Mutating a minibinder against a Bacteroidota amidase

The target is N-acetylmuramoyl-L-alanine amidase from Bacteroidota: MKRVWWIVAALTALAIGGTMTTIKIDNIVASLPKGKGAYKRRTLSSITGIVVHHSAADSGTPTAIANYHISRGWPGIGYHFVISPDGTVNQTNDLESISYHVGYYNTTYVGICLIGHLSKHPPTPLQMDSLRGVIKHVKSTVGKELVVKGHRDLAATECPGNMMDLKKI

The starting binder is: MPPYYDPNSPEFEKKFKKLVEKAEKSGEEKDVYEALSFKYGAYGPASIPEEFKDDPNFHFAFY

A model of the two together, with the target as the first chain:
Amino acid sequence: MKRVWWIVAALTALAIGGTMTTIKIDNIVASLPKGKGAYKRRTLSSITGIVVHHSAADSGTPTAIANYHISRGWPGIGYHFVISPDGTVNQTNDLESISYHVGYYNTTYVGICLIGHLSKHPPTPLQMDSLRGVIKHVKSTVGKELVVKGHRDLAATECPGNMMDLKKI
Amino acid sequence: MPPYYDPNSPEFEKKFKKLVEKAEKSGEEKDVYEALSFKYGAYGPASIPEEFKDDPNFHFAFY
Repeated sequence: MKRVWWIVAALTALAIGGTMTTIKIDNIVASLPKGKGAYKRRTLSSITGIVVHHSAADSGTPTAIANYHISRGWPGIGYHFVISPDGTVNQTNDLESISYHVGYYNTTYVGICLIGHLSKHPPTPLQMDSLRGVIKHVKSTVGKELVVKGHRDLAATECPGNMMDLKKI
Repeated sequence: MPPYYDPNSPEFEKKFKKLVEKAEKSGEEKDVYEALSFKYGAYGPASIPEEFKDDPNFHFAFY
């Protein structure tokens, strides 16, 4: 009797621990380089999905990506979140920004970029934990279920690399 | 490290032909946009036709 209820409590704590992971997000939108113009805006309710990208390089920073996207004539970095190999999460655009990352689907998708060449190695375990946390955060903020896709599901690209296993999300 | 395709490279020509063929077979606007975005992205931002510069559905990351 006493052993049964503490086993139930332990199983409940494991379930709570597994479902209550809180993600730390460092919002750096204000500090990133900006190009000409501004991204068009959307309501949160117009968001229907999340797209996973990789940077296709094992080095790099949100600032470096922003400068590259600005050189393409864009208002700034295209992704909404960037996840570094150590699992650090940077928010790089407001969710209401229709930023450029997935072309025809930009209007309704949130872009999450993992720093790494994920055709050469898998994401780090910390990156996978952070990715799951950001997806949960976005779904909670939008207030509904969202489809989760890889960039190659929506465009002619190998991104996010064949070692990024979308089934493990 | 360069995110651009060199528009004079065999890699560009091969990819662009595949994108054009996909768009021709499907007839879908999204595939036409992808082929055009790839073409003008490789030539740089000054080459982008005015009607696409602010079109949110035109712009693709390569990654």

Nothing here is measured in a lab: both the structures and the effect of each mutation are computed predictions.

Round 1. What does E29->A, in the binder's second helix, do to the starting design?

Result: Predicted binding is about the same. Alanine gives up a hydrogen bond to target Y104 but still rests against it, so that bond seems dispensable. The starting design remains the template, meaning the best design so far, on which the next mutation is made.

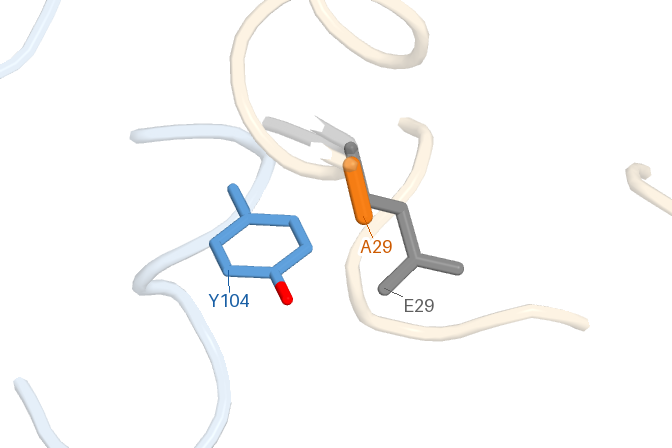
E29->A beside target Y104, with the old side chain in gray, the new one in orange and the target in blue. Only one of the repeated predictions is pictured each time, with dashes for its possible hydrogen bonds; some don't hold up in repeat predictions, and the text doesn't count them.

Round 2. How does A61->I, in the binder's C-terminal loop, compare?

Result: The variant is a poorer predicted binder and is dropped. Alanine sits against target Y79 and H101, pairing backbones with H101. Isoleucine meets target H69 and W74 instead, and binder F62 leaves target R72. The branched side chain may be too bulky here.

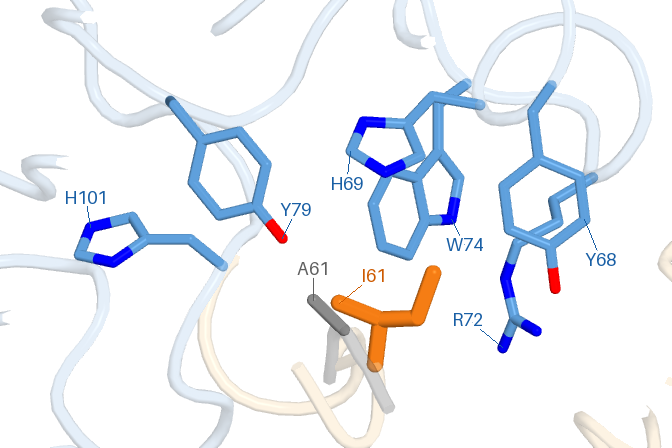
A61->I with target H69, W74, Y79 and H101.

Round 3. What comes of the loop mutations P45->E + D54->V + F60->Y?

Result: They are predicted to destabilize the complex, so the template stays. In the template, P45 lies against target R72, the D54 backbone bonds to target K40, and F60 touches target V102 and R72. The variant cannot be placed reliably, and no single mutation can be blamed.

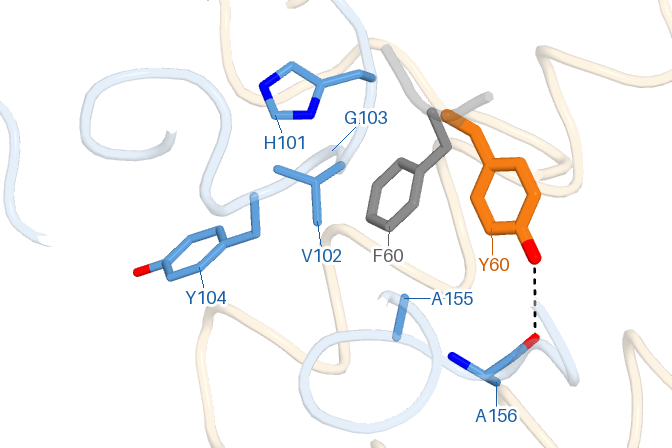
F60->Y near target V102, A155 and A156.

Round 4. What happens with H59->K in the C-terminal loop?

Result: This is a far poorer predicted binder, and it is set aside. Histidine nestles against target W74 and Y100 while its backbone bonds to target G103 and N106. With lysine, the binder's placement becomes uncertain. A flexible, charged chain probably suits these aromatic neighbors less than a flat ring does.

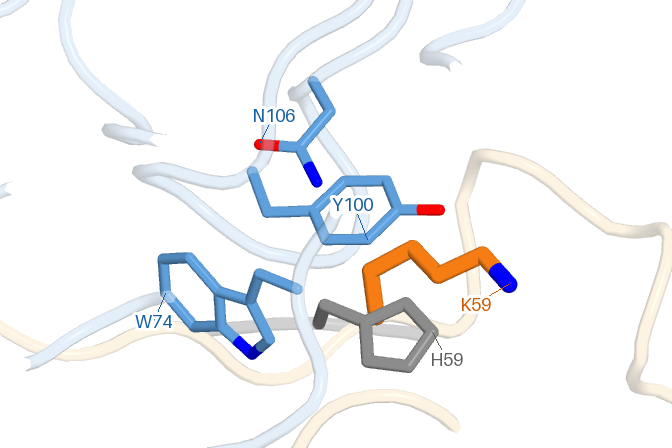
H59->K with target W74, Y100 and N106.

Round 5. How does the binder fare with Y33->W + P56->M + N57->V?

Result: The set is predicted to destabilize the complex greatly and is not kept. Helix residue Y33 and loop residue N57 both lean on target Y104, with N57 also bonding to its backbone, while P56 meets target K40 and I98. Valine cannot make asparagine's side-chain hydrogen bond, but with three mutations and no dependable structure, the cause is unresolved.

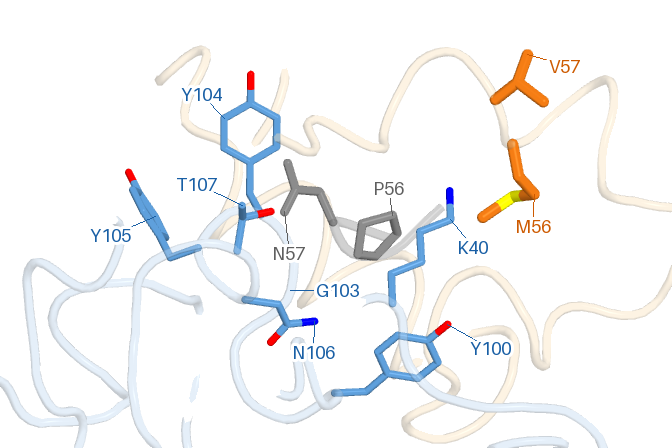
N57->V and P56->M near target K40, Y104 and N106, with the variant laid onto the template's pose.

Round 6. What about N57->D + H59->P + F62->P, all in the C-terminal loop?

Result: The variant is a much poorer predicted binder and is discarded. The original residues make backbone hydrogen bonds with target Y104, G103 and T157, respectively. Proline has no backbone NH and restricts the chain's shape, which could disrupt this arrangement, though the model offers no trustworthy complex to check.

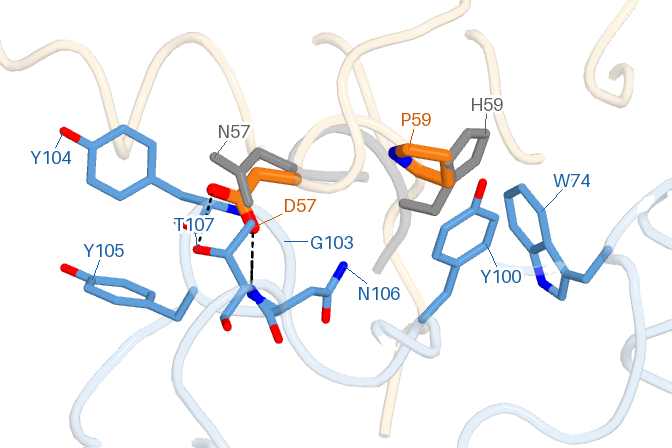
N57->D and H59->P near target W74, Y100, G103 and Y104.

Round 7. What is the effect of H59->L?

Result: Leucine is predicted to destabilize the complex severely, so histidine stays. As with lysine, no clear binding arrangement emerges. Hydrophobicity alone seems insufficient beside target W74 and Y100, where histidine's flat, polar ring may be what fits.

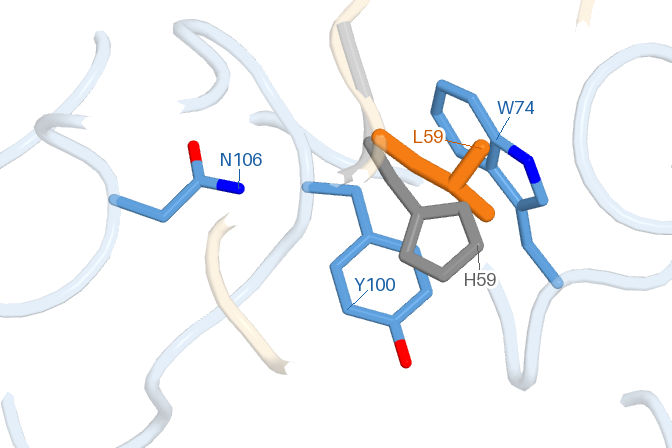
H59->L with target W74, Y100 and N106.

Round 8. How does the loop mutation D54->E turn out?

Result: Predicted stability hardly moves, and the template stands. Both residues bond to target K40 through their backbone, which a longer side chain need not disturb.

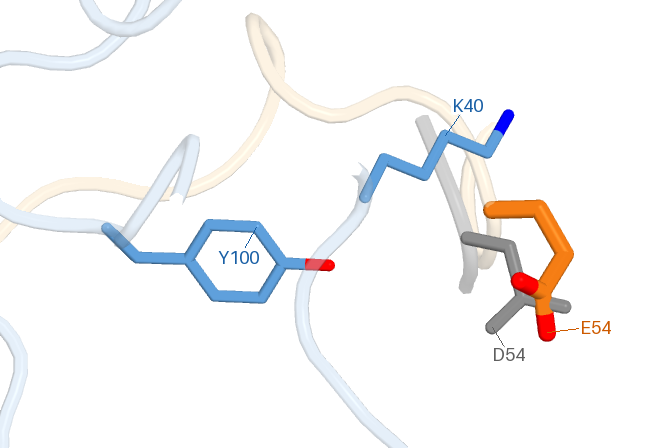
D54->E with target K40 and Y100.

Round 9. What does Y4->W do in the binder's N-terminal loop?

Result: The variant is a better predicted binder and becomes the template. Tyrosine rests on target Y68, whereas tryptophan has no consistent contact with the target. The contacts do not explain the gain.

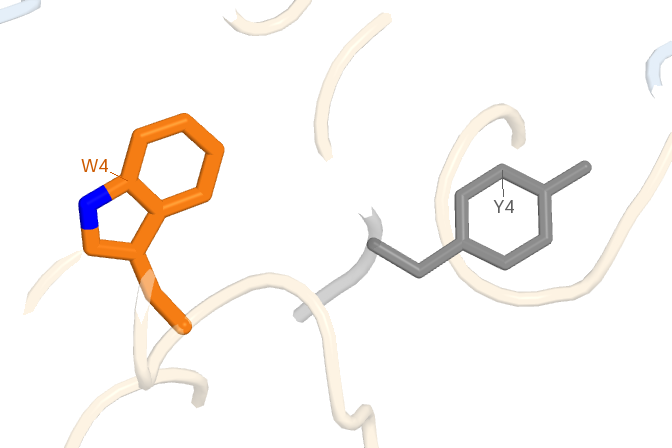
Y4->W, with the old binder laid onto the new pose and no target residue close enough to draw.

Round 10. How does A61->P compare with this template?

Result: Proline is predicted to destabilize the complex and is left out. It still touches target Y79 and H101 and adds W74, but the backbone pairing with H101 disappears. As with isoleucine, binder F62 leaves target R72, suggesting that larger residues here shift the loop.

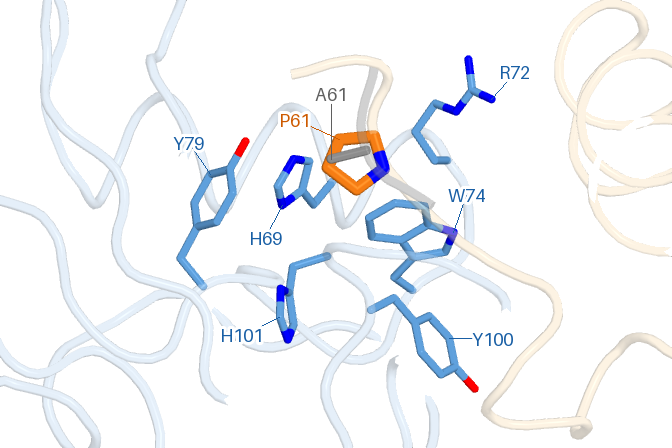
A61->P with target W74, Y79 and H101.

Round 11. What follows from K30->F in the second helix?

Result: A far poorer predicted binder emerges, so lysine stays. Phenylalanine keeps lysine's contact with target Y104 and adds Y105. However, binder K15, A61 and F62 lose contacts with target A156, Y79 and R72, respectively. The rigid ring may nudge the whole binder out of position.

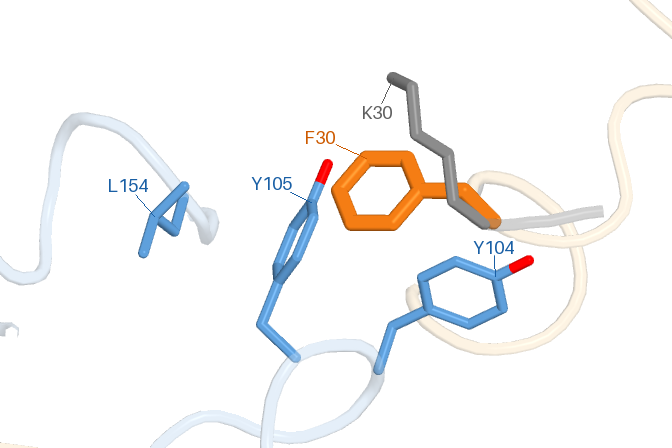
K30->F with target Y104, Y105 and L154.

Round 12. What happens with Y63->R at the binder's C-terminus?

Result: Arginine is predicted to destabilize the complex strongly and is not adopted. It retains much of tyrosine's contact around target H53, H54 and Y79, and adds a hydrogen bond to the backbone of target S55. Yet packing on target A56 and a backbone bond to target H151 vanish, as does binder K15's bond to target A156. This pocket may favor an uncharged ring.

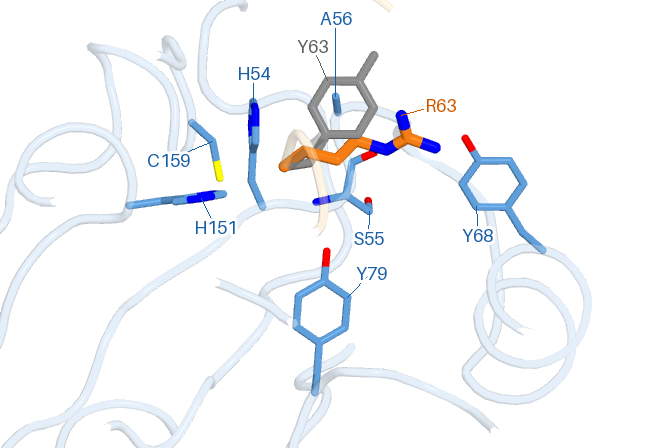
Y63->R with target H54, S55, A56, Y79 and H151.

Round 13. How do E34->I + F38->Y + G41->A, all in the second helix, fare?

Result: Together they are predicted to stabilize the complex, and all three enter the template. Isoleucine only grazes target L154 and A156, giving up glutamate's hydrogen bond to A156. Y38 now settles on target A156, and the A41 backbone bonds to target R72. Binder W4 and Y5 also engage target E158, with Y5 bonding to T157, while binder K15 and A61 lose their bonds to target A156 and H101. The helix may sit better, but no mutation can be credited alone.

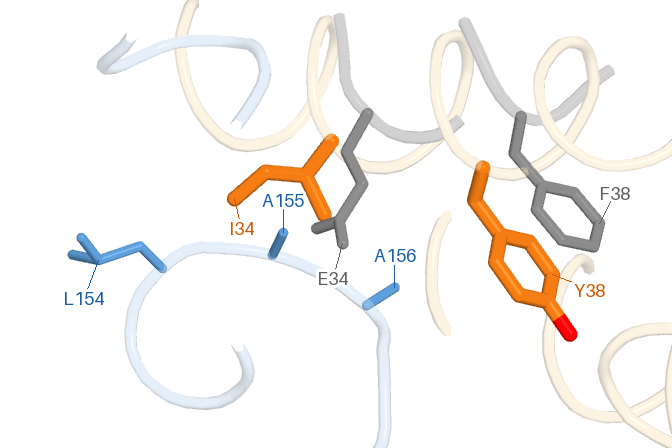
E34->I and F38->Y with target L154, A155 and A156.

Round 14. What does Y5->K do in the N-terminal loop?

Result: The variant is about as good a predicted binder, and the template is unchanged. Lysine loses tyrosine's hydrogen bonds to target T157 and E158, and binder W4 leaves E158. These contacts apparently contribute little.

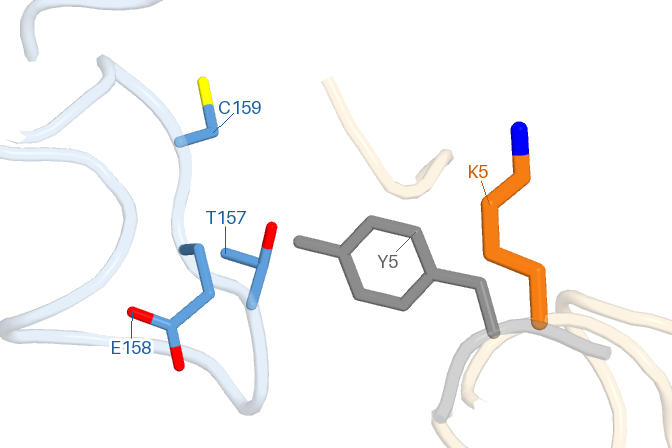
Y5->K with target T157, E158 and C159.

Round 15. What about G44->P, in the loop after the second helix?

Result: This gives a better predicted binder, which becomes the template. Glycine has no lasting target contact, and proline only brushes target R72. However, the backbones of binder Y40 and Y43 now bond to R72, while binder F60 and A61 release it. Proline plausibly stiffens the turn into a shape that presents its carbonyls to the arginine.

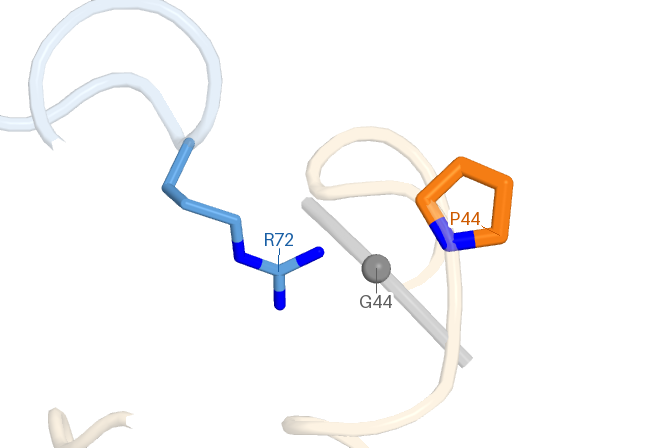
G44->P beside target R72.

Round 16. How does D54->E behave in this template?

Result: Once again, predicted binding is essentially unchanged, and aspartate stays. The backbone bond to target K40 persists with either acidic side chain.

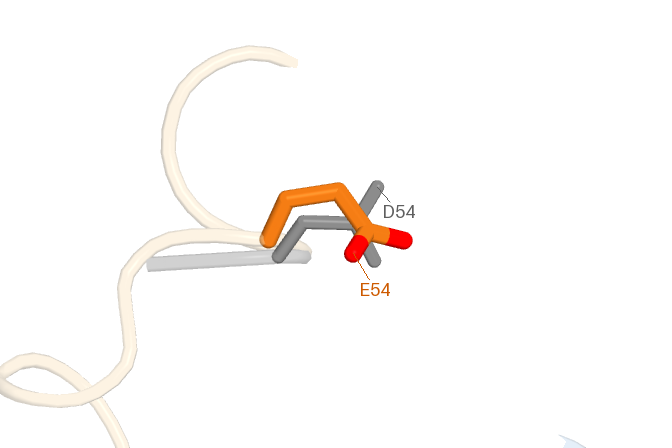
D54->E, with no target residue close enough to draw.

Round 17. What comes of E29->P + F60->V + Y63->L?

Result: The combination is predicted to destabilize the complex and is dropped. P29 scarcely reaches target Y104. V60 keeps target V102 but loses H151 and A155, and L63 loses packing on target H54 and backbone bonds to target H53 and H151. Smaller side chains may underfill the space the rings occupy, although proline could also strain the helix.

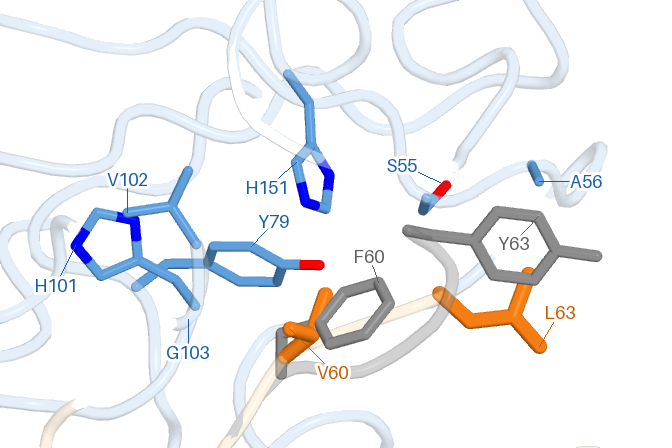
Y63->L and F60->V with target S55, A56, Y79, V102 and H151.

Round 18. How does K17->E + A46->S + K53->L compare?

Result: The complex is predicted to be about equally stable, so the template stays. Position 17 in the first helix and loop position 46 have no regular target contact, before or after. Either residue at loop position 53 only skims target Y100, so the interface changes little.

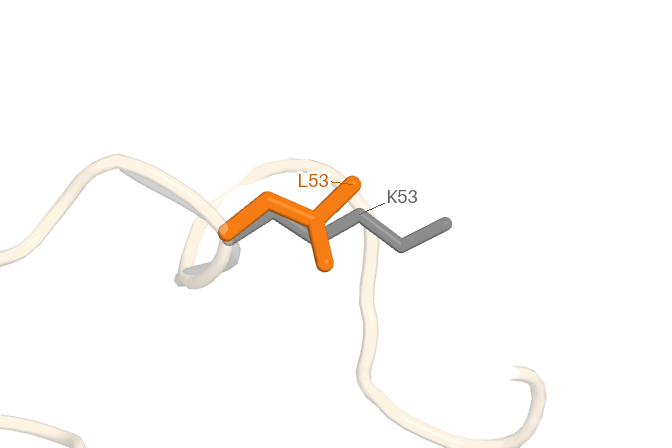
K53->L, with no target residue close enough to draw.

Round 19. What does K15->M do in the first helix?

Result: Methionine makes a poorer predicted binder and is not kept. Lysine lies against target A156, and methionine loses that contact. New contacts from binder W4 and Y63 to target T157 and C159 do not appear to compensate. Lysine's charged tip may suit the exposed target backbone here.

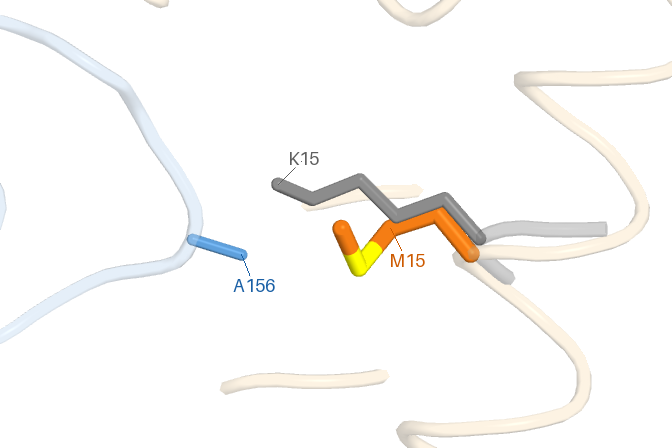
K15->M beside target A156.

The best design overall comes from round 15 and carries Y4->W + E34->I + F38->Y + G41->A + G44->P. It is a far better predicted binder than the start, with a confidently modelled interface.

Its sequence is: MPPWYDPNSPEFEKKFKKLVEKAEKSGEEKDVYIALSYKYAAYPPASIPEEFKDDPNFHFAFY

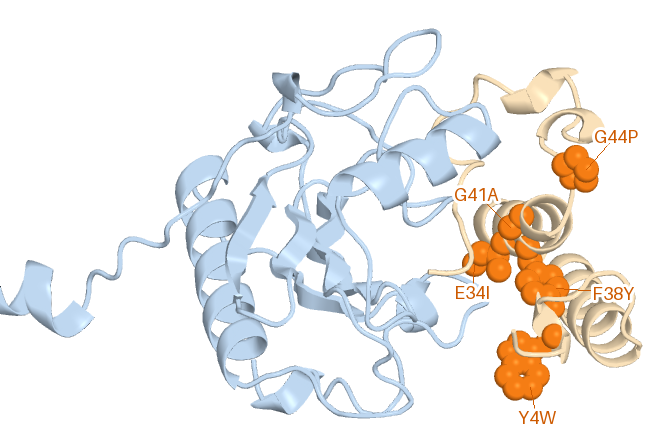
The final complex, with the target in pale blue, the binder in pale orange and the side chains that differ from the start as orange spheres.

What does this target want from a binder? The predictions favor a C-terminal loop that bonds along target G103 to T107, with histidine at binder position 59 against target W74 and Y100, a small alanine at 61, and tyrosine at 63 beside target H54 to A56. Binder P56, N57 and F60 also make extensive contact, though none is tested alone.

Around that loop, the predictions favor binder K30 against target Y104, K15 against target A156, tryptophan at 4, and the I34, Y38 and A41 combination. They also favor proline at 44, with the nearby backbone bonding to target R72. Binder positions 5, 29 and 54 tolerate the single mutations tried. The predictions argue against lysine or leucine at 59, larger residues at 61, phenylalanine at 30, arginine at 63 and methionine at 15, even where such a mutation adds a contact.